# Designing a minibinder against RelE

The target is the addiction module toxin RelE from Hyphomicrobiales.

Target sequence: MMAGALHTVIETEIYLRSAERLMTEAERAAVVDVLAADPFAGDVIPGTGGLRKVRVPLTGRGKRGGARVITCFVSARGVYLLLAYAKNDQANPTPAQAQALARLVDTLF

Starting binder: ENFSLVIPLFKRGKFYYVAVYKHPGYRVTFQKELEFPTKKEAEEAIERFRKDYPVEVIEKGEIDQ

Co-folded model of the target and the binder:
Amino acid sequence: MMAGALHTVIETEIYLRSAERLMTEAERAAVVDVLAADPFAGDVIPGTGGLRKVRVPLTGRGKRGGARVITCFVSARGVYLLLAYAKNDQANPTPAQAQALARLVDTLF
Amino acid sequence: ENFSLVIPLFKRGKFYYVAVYKHPGYRVTFQKELEFPTKKEAEEAIERFRKDYPVEVIEKGEIDQ
């Protein structure tokens, strides 16, 4: 990785189906900007082959907690956004979800 | 504003699919997936997109059902 280079960030269909319910366009754009500058943002999820969990603050006093975005960096491709969920709904993806998301990355472009 | 399209072309089952992603820079965003009964029809749809936008096609071949 070259210092200062922006990385491609890929918003997958699966991610968008969940993320559009939870985040505004401005919030989704902010997530993209963070990861384009730092594809290793967030915490590694152990046992998943490189999935990370990024904490996303949500705008407004009427919203509850934050969101979590599951990502994967593939060095030749960029950062895939794979899933979004509300912090209050779950702490982490299940092992089955994590495995399915990792396999999905292998089949995306 | 200027953007291009990145379009995976792939077969799943009996049908061919064109998955359209909008690429206005470093943010690549899924837009839609179109289904066609033949590869030629899928390719013709891609050529219609090229009339309006630069297009990069990524041929994925047949993928898992």
């Amino acid at each position: 990785m070259m210092a200062g280079a922006l990385h491609t960030v890929i918003e997958t269909e699966i991610y968008l189906r969940s993320a559009e319910r939870l985040m505004t366009e401005a919030e989704r754009a902010a997530v993209v900007d963070v990861l384009a500058a730092d594809p290793f943002a967030g915490d590694v999820i152990p046992g998943t082959g490189g999935l990370r969990k990024v904490r996303v603050p949500l705008t407004g006093r009427g919203k509850r907690g934050g969101a979590r975005v599951i990502t994967c960096f593939v060095s030749a491709r960029g950062v895939y956004l794979l899933l979004a969920y509300a912090k209050n709904d779950q702490a982490n993806p299940t092992p089955a979800q994590a495995q399915a998301l990792a396999r999905l990355v292998d089949t995306l472009f | 504003e200027n953007f291009s399209l990145v379009i995976p072309l792939f077969k799943r089952g009996k049908f061919y699919y064109v998955a359209v992603y909008k690429h206005p820079g470093y943010r690549v965003t899924f837009q839609k997936e179109l289904e066609f009964p033949t590869k030629k029809e899928a390719e013709e749809a891609i050529e219609r997109f090229r009339k309006d936008y630069p297009v990069e096609v990524i041929e994925k071949g047949e993928i898992d059902q």

All structures and binding effects here are predictions, and experiments might show something different.

## Round 1

Q: Binder loop residue Tyr26 touches target Leu6, Val32 and Ala36, and hydrogen-bonds to Asp33 and the Val9 backbone. What does Y26D do?

A: It is predicted to be severely damaging, leaving no reliable pose. Aspartate probably sacrifices hydrophobic contact while repelling target Asp33.

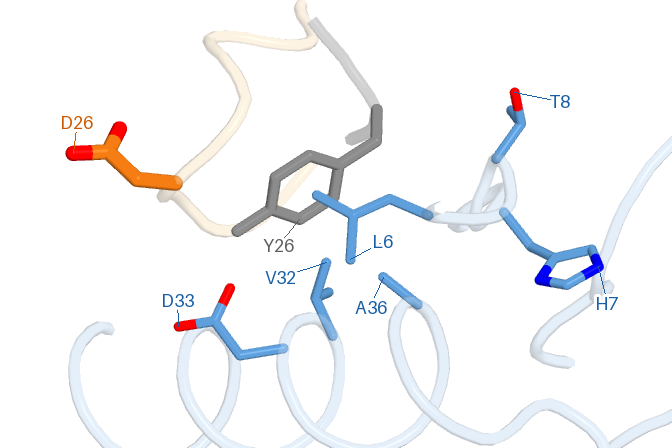
Y26D overlaid on the parent's pose, with the old side chain gray, the new orange, and target residues including Leu6, Val32 and Asp33 blue. Only one of the repeated predictions is pictured each time, with dashes for its possible hydrogen bonds; the discussion ignores those that don't recur across predictions.

## Round 2

Q: Val28, on binder strand 3, contacts target Thr8 and Ile10 and pairs with the backbone of Val9 and Glu11. How does V28Y fare?

A: It ranks lower, and its placement is uncertain. The ring may be too bulky beside the paired strands.

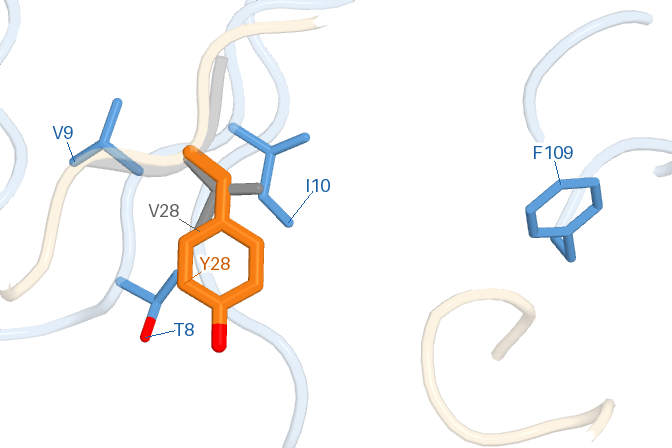
V28Y beside target Thr8, Val9, Ile10 and Phe109.

## Round 3

Q: Neither binder His23 (strand 2) nor Ile63 (a loop) steadily touches the target. What follows from H23Q with I63K?

A: The pair is a predicted gain and becomes the parent for later substitutions. Gln23 grazes target Thr8, Lys63 has no lasting contact, and binder Glu56 gains a salt bridge to target Arg77. Neither substitution can be credited alone.

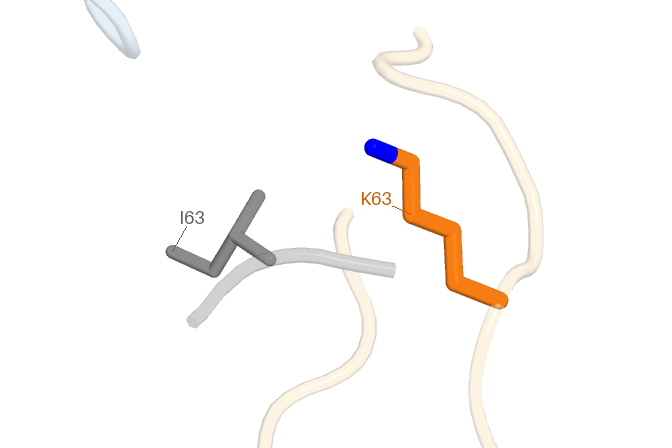
I63K, with the old binder overlaid on the new pose and no target residue nearby.

## Round 4

Q: On binder strand 3, Arg27 forms salt bridges with target Glu11 and Glu25, touches Ala29 and Val32, and lies near like-charged Arg28. What does R27H change?

A: The modelled interaction gets weaker. His27 touches target Val32 and hydrogen-bonds to Glu11, but both salt bridges vanish. That probably outweighs a new hydrogen bond from binder Lys60 to the target's Asp106 backbone.

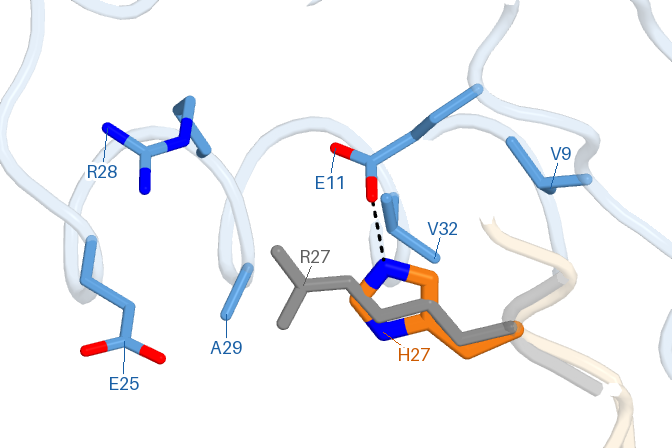
R27H beside target Glu11, Glu25 and Val32.

## Round 5

Q: Tyr21, on binder strand 2, rests against target Ile10 and Phe109. How does Y21W compare?

A: It is a predicted loss, although tryptophan additionally reaches target Thr12 and Leu108. Target Arg77 loses its salt bridge with binder Glu56 and now lies near binder Lys60, so accommodating the larger ring may carry an electrostatic cost.

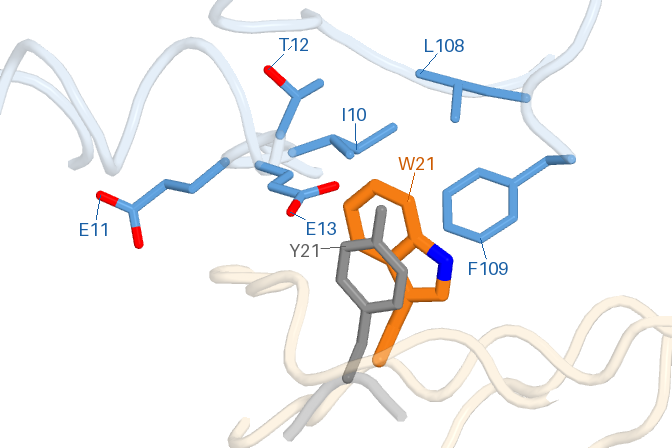
Y21W beside target Ile10, Thr12, Leu108 and Phe109.

## Round 6

Q: R27N replaces the binder arginine that bridges target Glu11 and Glu25 with an amide. What happens?

A: The design ranks far lower and has no dependable pose. Short, neutral asparagine presumably cannot engage both glutamates.

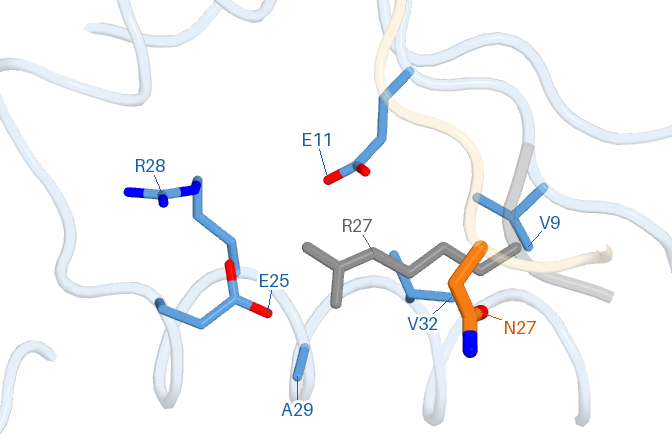
R27N overlaid on the parent's pose, near target Glu11, Glu25 and Arg28.

## Round 7

Q: Phe30, on binder strand 3, lies against target Thr12 and Glu13 and shares a backbone hydrogen bond with Glu11. What comes of F30L?

A: By the model, it is far less likely to bind, and no clear pose emerges. Leucine is also hydrophobic, so the ring's flat shape may be what matters.

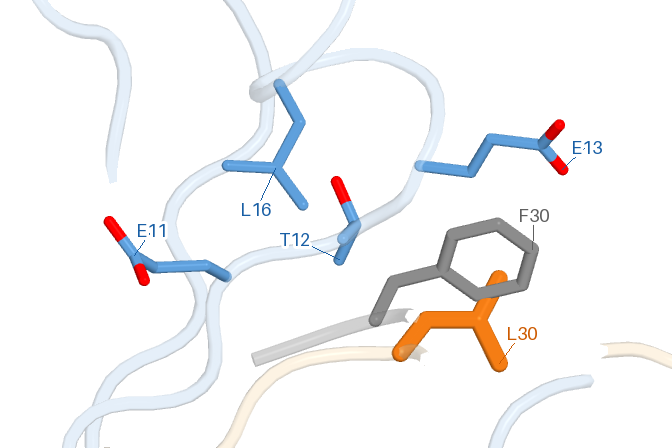
F30L beside target Glu11, Thr12, Glu13 and Leu16.

## Round 8

Q: Binder Arg27 meets target Ala29 and Val32 as well as the two glutamates. What is the effect of R27Y?

A: The predicted loss is large, with the binder's position unresolved. Aromatic bulk apparently cannot replace a long, positive side chain.

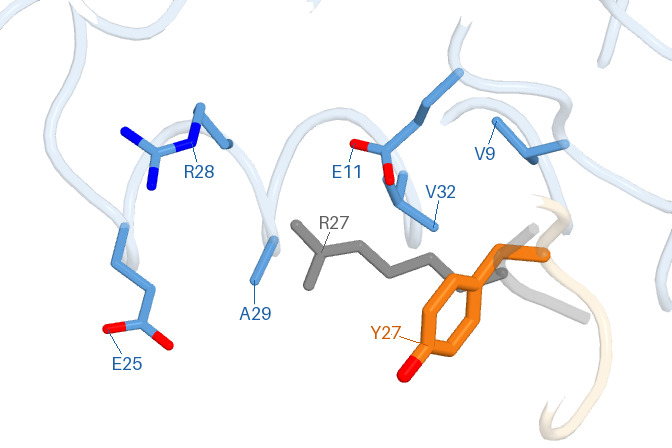
R27Y among target Glu11, Glu25, Ala29 and Val32.

## Round 9

Q: Binder Val6, on strand 1, brushes target Phe109, while binder Val28 contacts target Thr8 and Ile10. How do V6D and V28M fare together?

A: They rank far lower, without a trustworthy pose. A charge beside the target's ring, a longer side chain at the strand pairing, or both could be responsible.

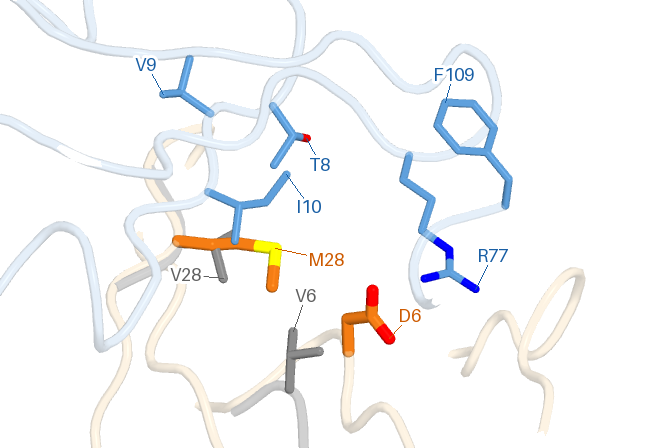
V6D and V28M near target Thr8, Ile10, Arg77 and Phe109.

## Round 10

Q: Binder loop residue Lys63 has no consistent target partner. What does K63V do?

A: It is predicted to be advantageous and joins the parent. Val63 settles against target Thr107, possibly adding a small nonpolar contact with its methyl group.

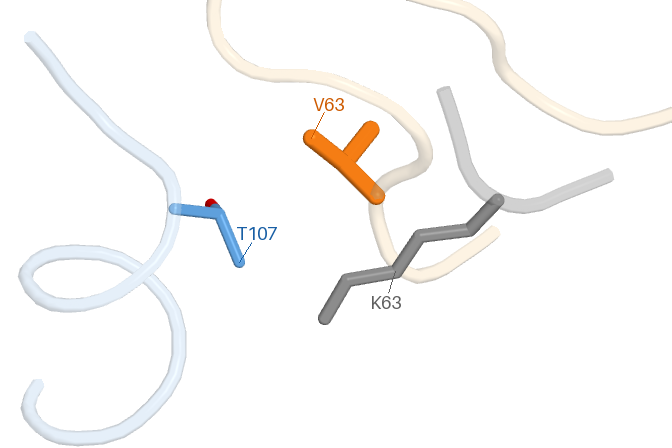
K63V beside target Thr107, with the old binder overlaid on the new pose.

## Round 11

Q: Binder Val28 now touches target Thr8, Ile10 and Phe109, and binder Phe30 touches target Thr12 and Glu13. What about V28H with F30H?

A: The modelled interaction gets much weaker, and the pose is uncertain. Polar rings may suit these sites poorly, though their separate effects are unknown.

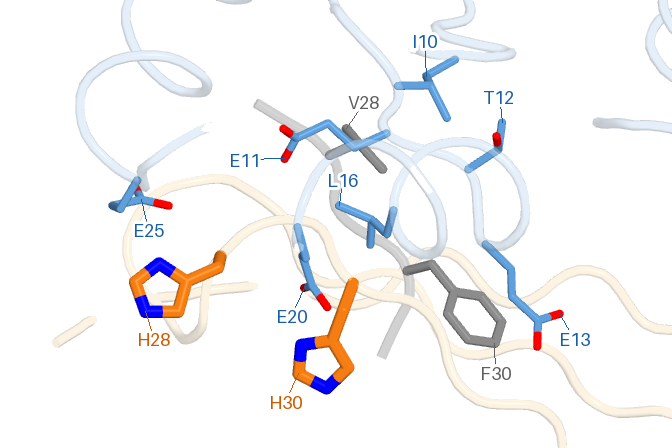
V28H and F30H overlaid on the parent's pose, near target Ile10, Glu11, Thr12 and Glu13.

## Round 12

Q: Pro24, on binder strand 2, makes no sustained target contact. How does P24K rank?

A: It ranks far higher and is carried forward. Lys24 also lacks a steady partner. Binder Tyr26 gains packing against target Asp33, while binder Lys60 loses a hydrogen bond to the target's Phe109 backbone. These contacts do not explain so large a gain, though removing proline may relax the strand.

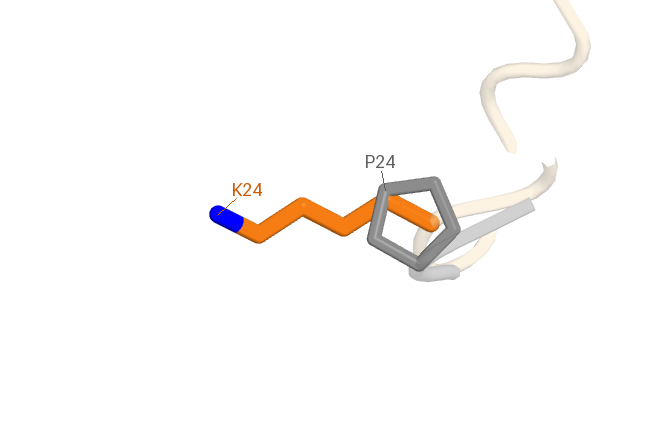
P24K, with no target residue close enough to show.

## Round 13

Q: Binder Val28 sits against target Thr8 and Ile10. What happens when V28I adds a carbon?

A: It is predicted to be tolerated, ranking about level, and the parent stays. Contacts and backbone pairing persist, probably because isoleucine shares valine's strand-friendly beta branching.

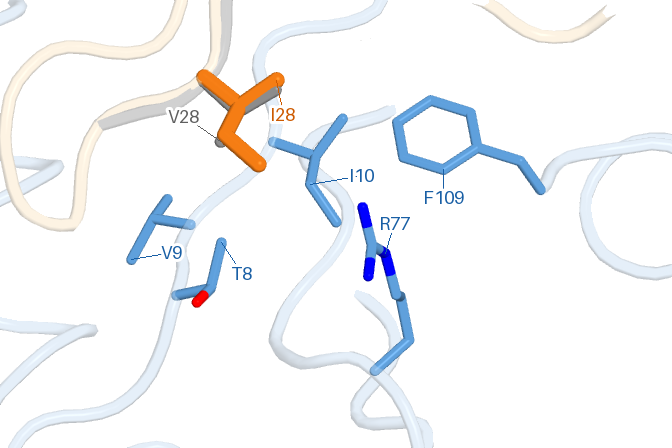
V28I beside target Thr8, Val9 and Ile10.

## Round 14

Q: Y21F removes the hydroxyl from binder Tyr21, which contacts target Ile10 and Phe109. What results?

A: Predicted binding is essentially unchanged, and the parent keeps tyrosine. Phe21 holds both contacts, and binder Val63 regains contact with target Thr107. The hydroxyl appears dispensable.

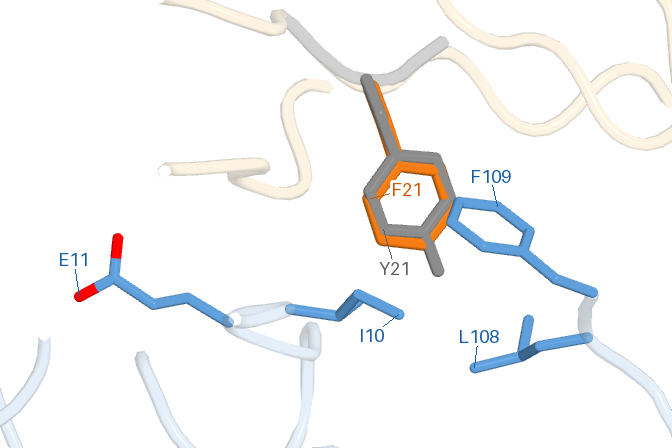
Y21F beside target Ile10, Leu108 and Phe109.

## Round 15

Q: Y21Q replaces the binder ring facing target Ile10 and Phe109, while Q65E alters a loop residue with no steady contact. How does the pair do?

A: It is predicted to be damaging. Gln21 only skims target Ile10, and binder Val6, Pro8 and Ile58 all lose target Phe109. The ring may organize this cluster, although Q65E could contribute.

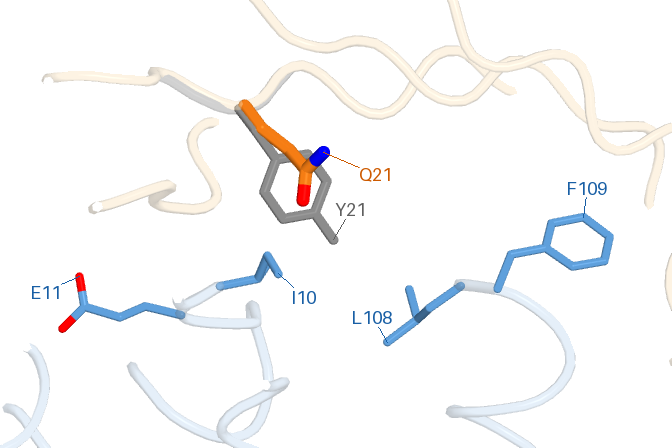
Y21Q near target Ile10, Leu108 and Phe109.

## Round 16

Q: Binder Phe30 leans on target Thr12 and Glu13. What does F30D bring?

A: A large predicted loss follows, even though Asp30 keeps these contacts and the backbone bond to target Glu11. As with leucine, the missing ring is a likely cause, perhaps compounded by negative charge near target Glu13.

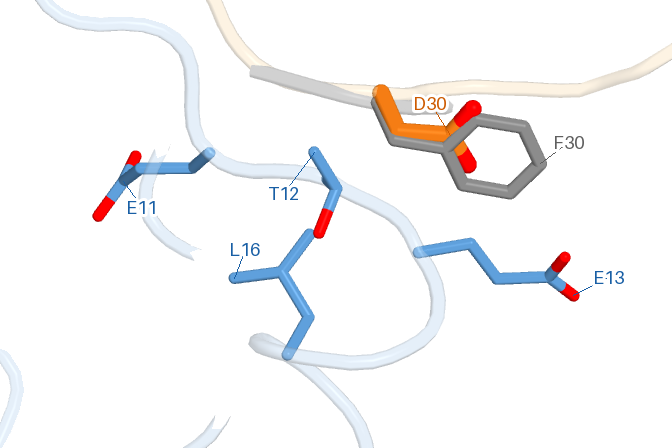
F30D beside target Glu11, Thr12 and Glu13.

## Round 17

Q: Binder Tyr21 contacts target Ile10 and Phe109, and binder Gln23 grazes target Thr8. What do Y21E and Q23A do together?

A: The variant is less likely to bind, by the model. Glu21 forms a salt bridge with target Arg77, but binder Val6, Pro8 and Ile58 again lose target Phe109. Ring loss is a plausible cause, though Q23A is not tested alone.

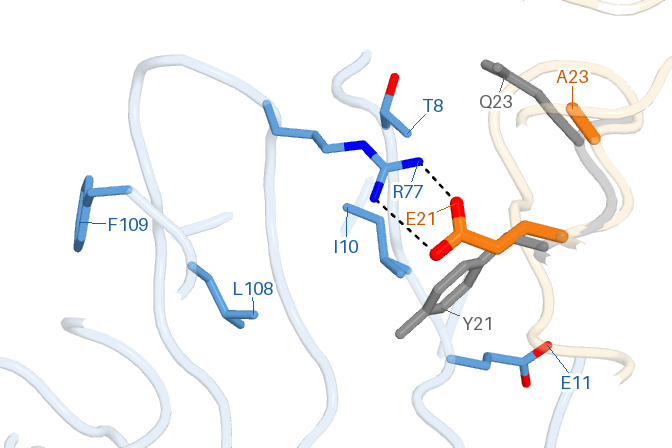
Y21E and Q23A near target Thr8, Ile10, Arg77 and Phe109.

## What the predictions favor

The best design comes from round 12. It carries H23Q, P24K and I63V and ranks far higher than the start.

Final binder: ENFSLVIPLFKRGKFYYVAVYKQKGYRVTFQKELEFPTKKEAEEAIERFRKDYPVEVIEKGEVDQ

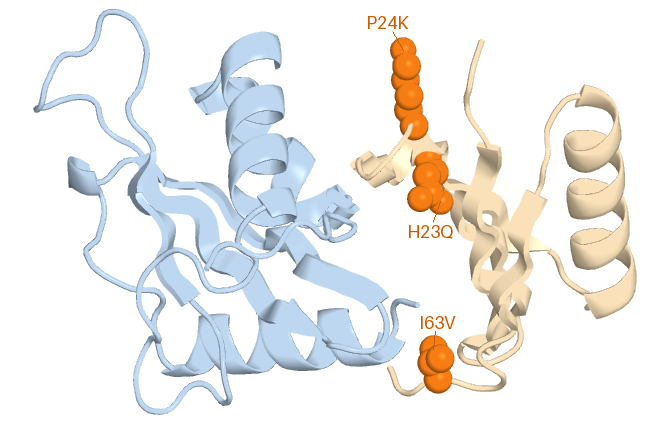
The final complex, with the target pale blue, the binder pale orange and substituted side chains as orange spheres.

The predictions favor a binder strand paired with the backbone of target Val9 and Glu11. Along this stretch, they prefer tyrosine at binder position 26 for target Leu6, Val32, Asp33 and Ala36, and arginine at 27 for target Glu11 and Glu25. Binder position 28 suits valine or isoleucine, and 30 suits phenylalanine. Binder Thr29 also hydrogen-bonds to target Glu11 but is never varied.

Around target Phe109, they favor tyrosine or phenylalanine at binder position 21, alongside nonpolar Val6, Pro8 and Ile58. Binder Lys24 and Val63 are also preferred, though neither steadily touches the target in the final model.

They disfavor aspartate at binder position 26, loss of the charge at 27, tyrosine at 28, loss of the ring at 30, and tryptophan or, less certainly, glutamine or glutamate at 21.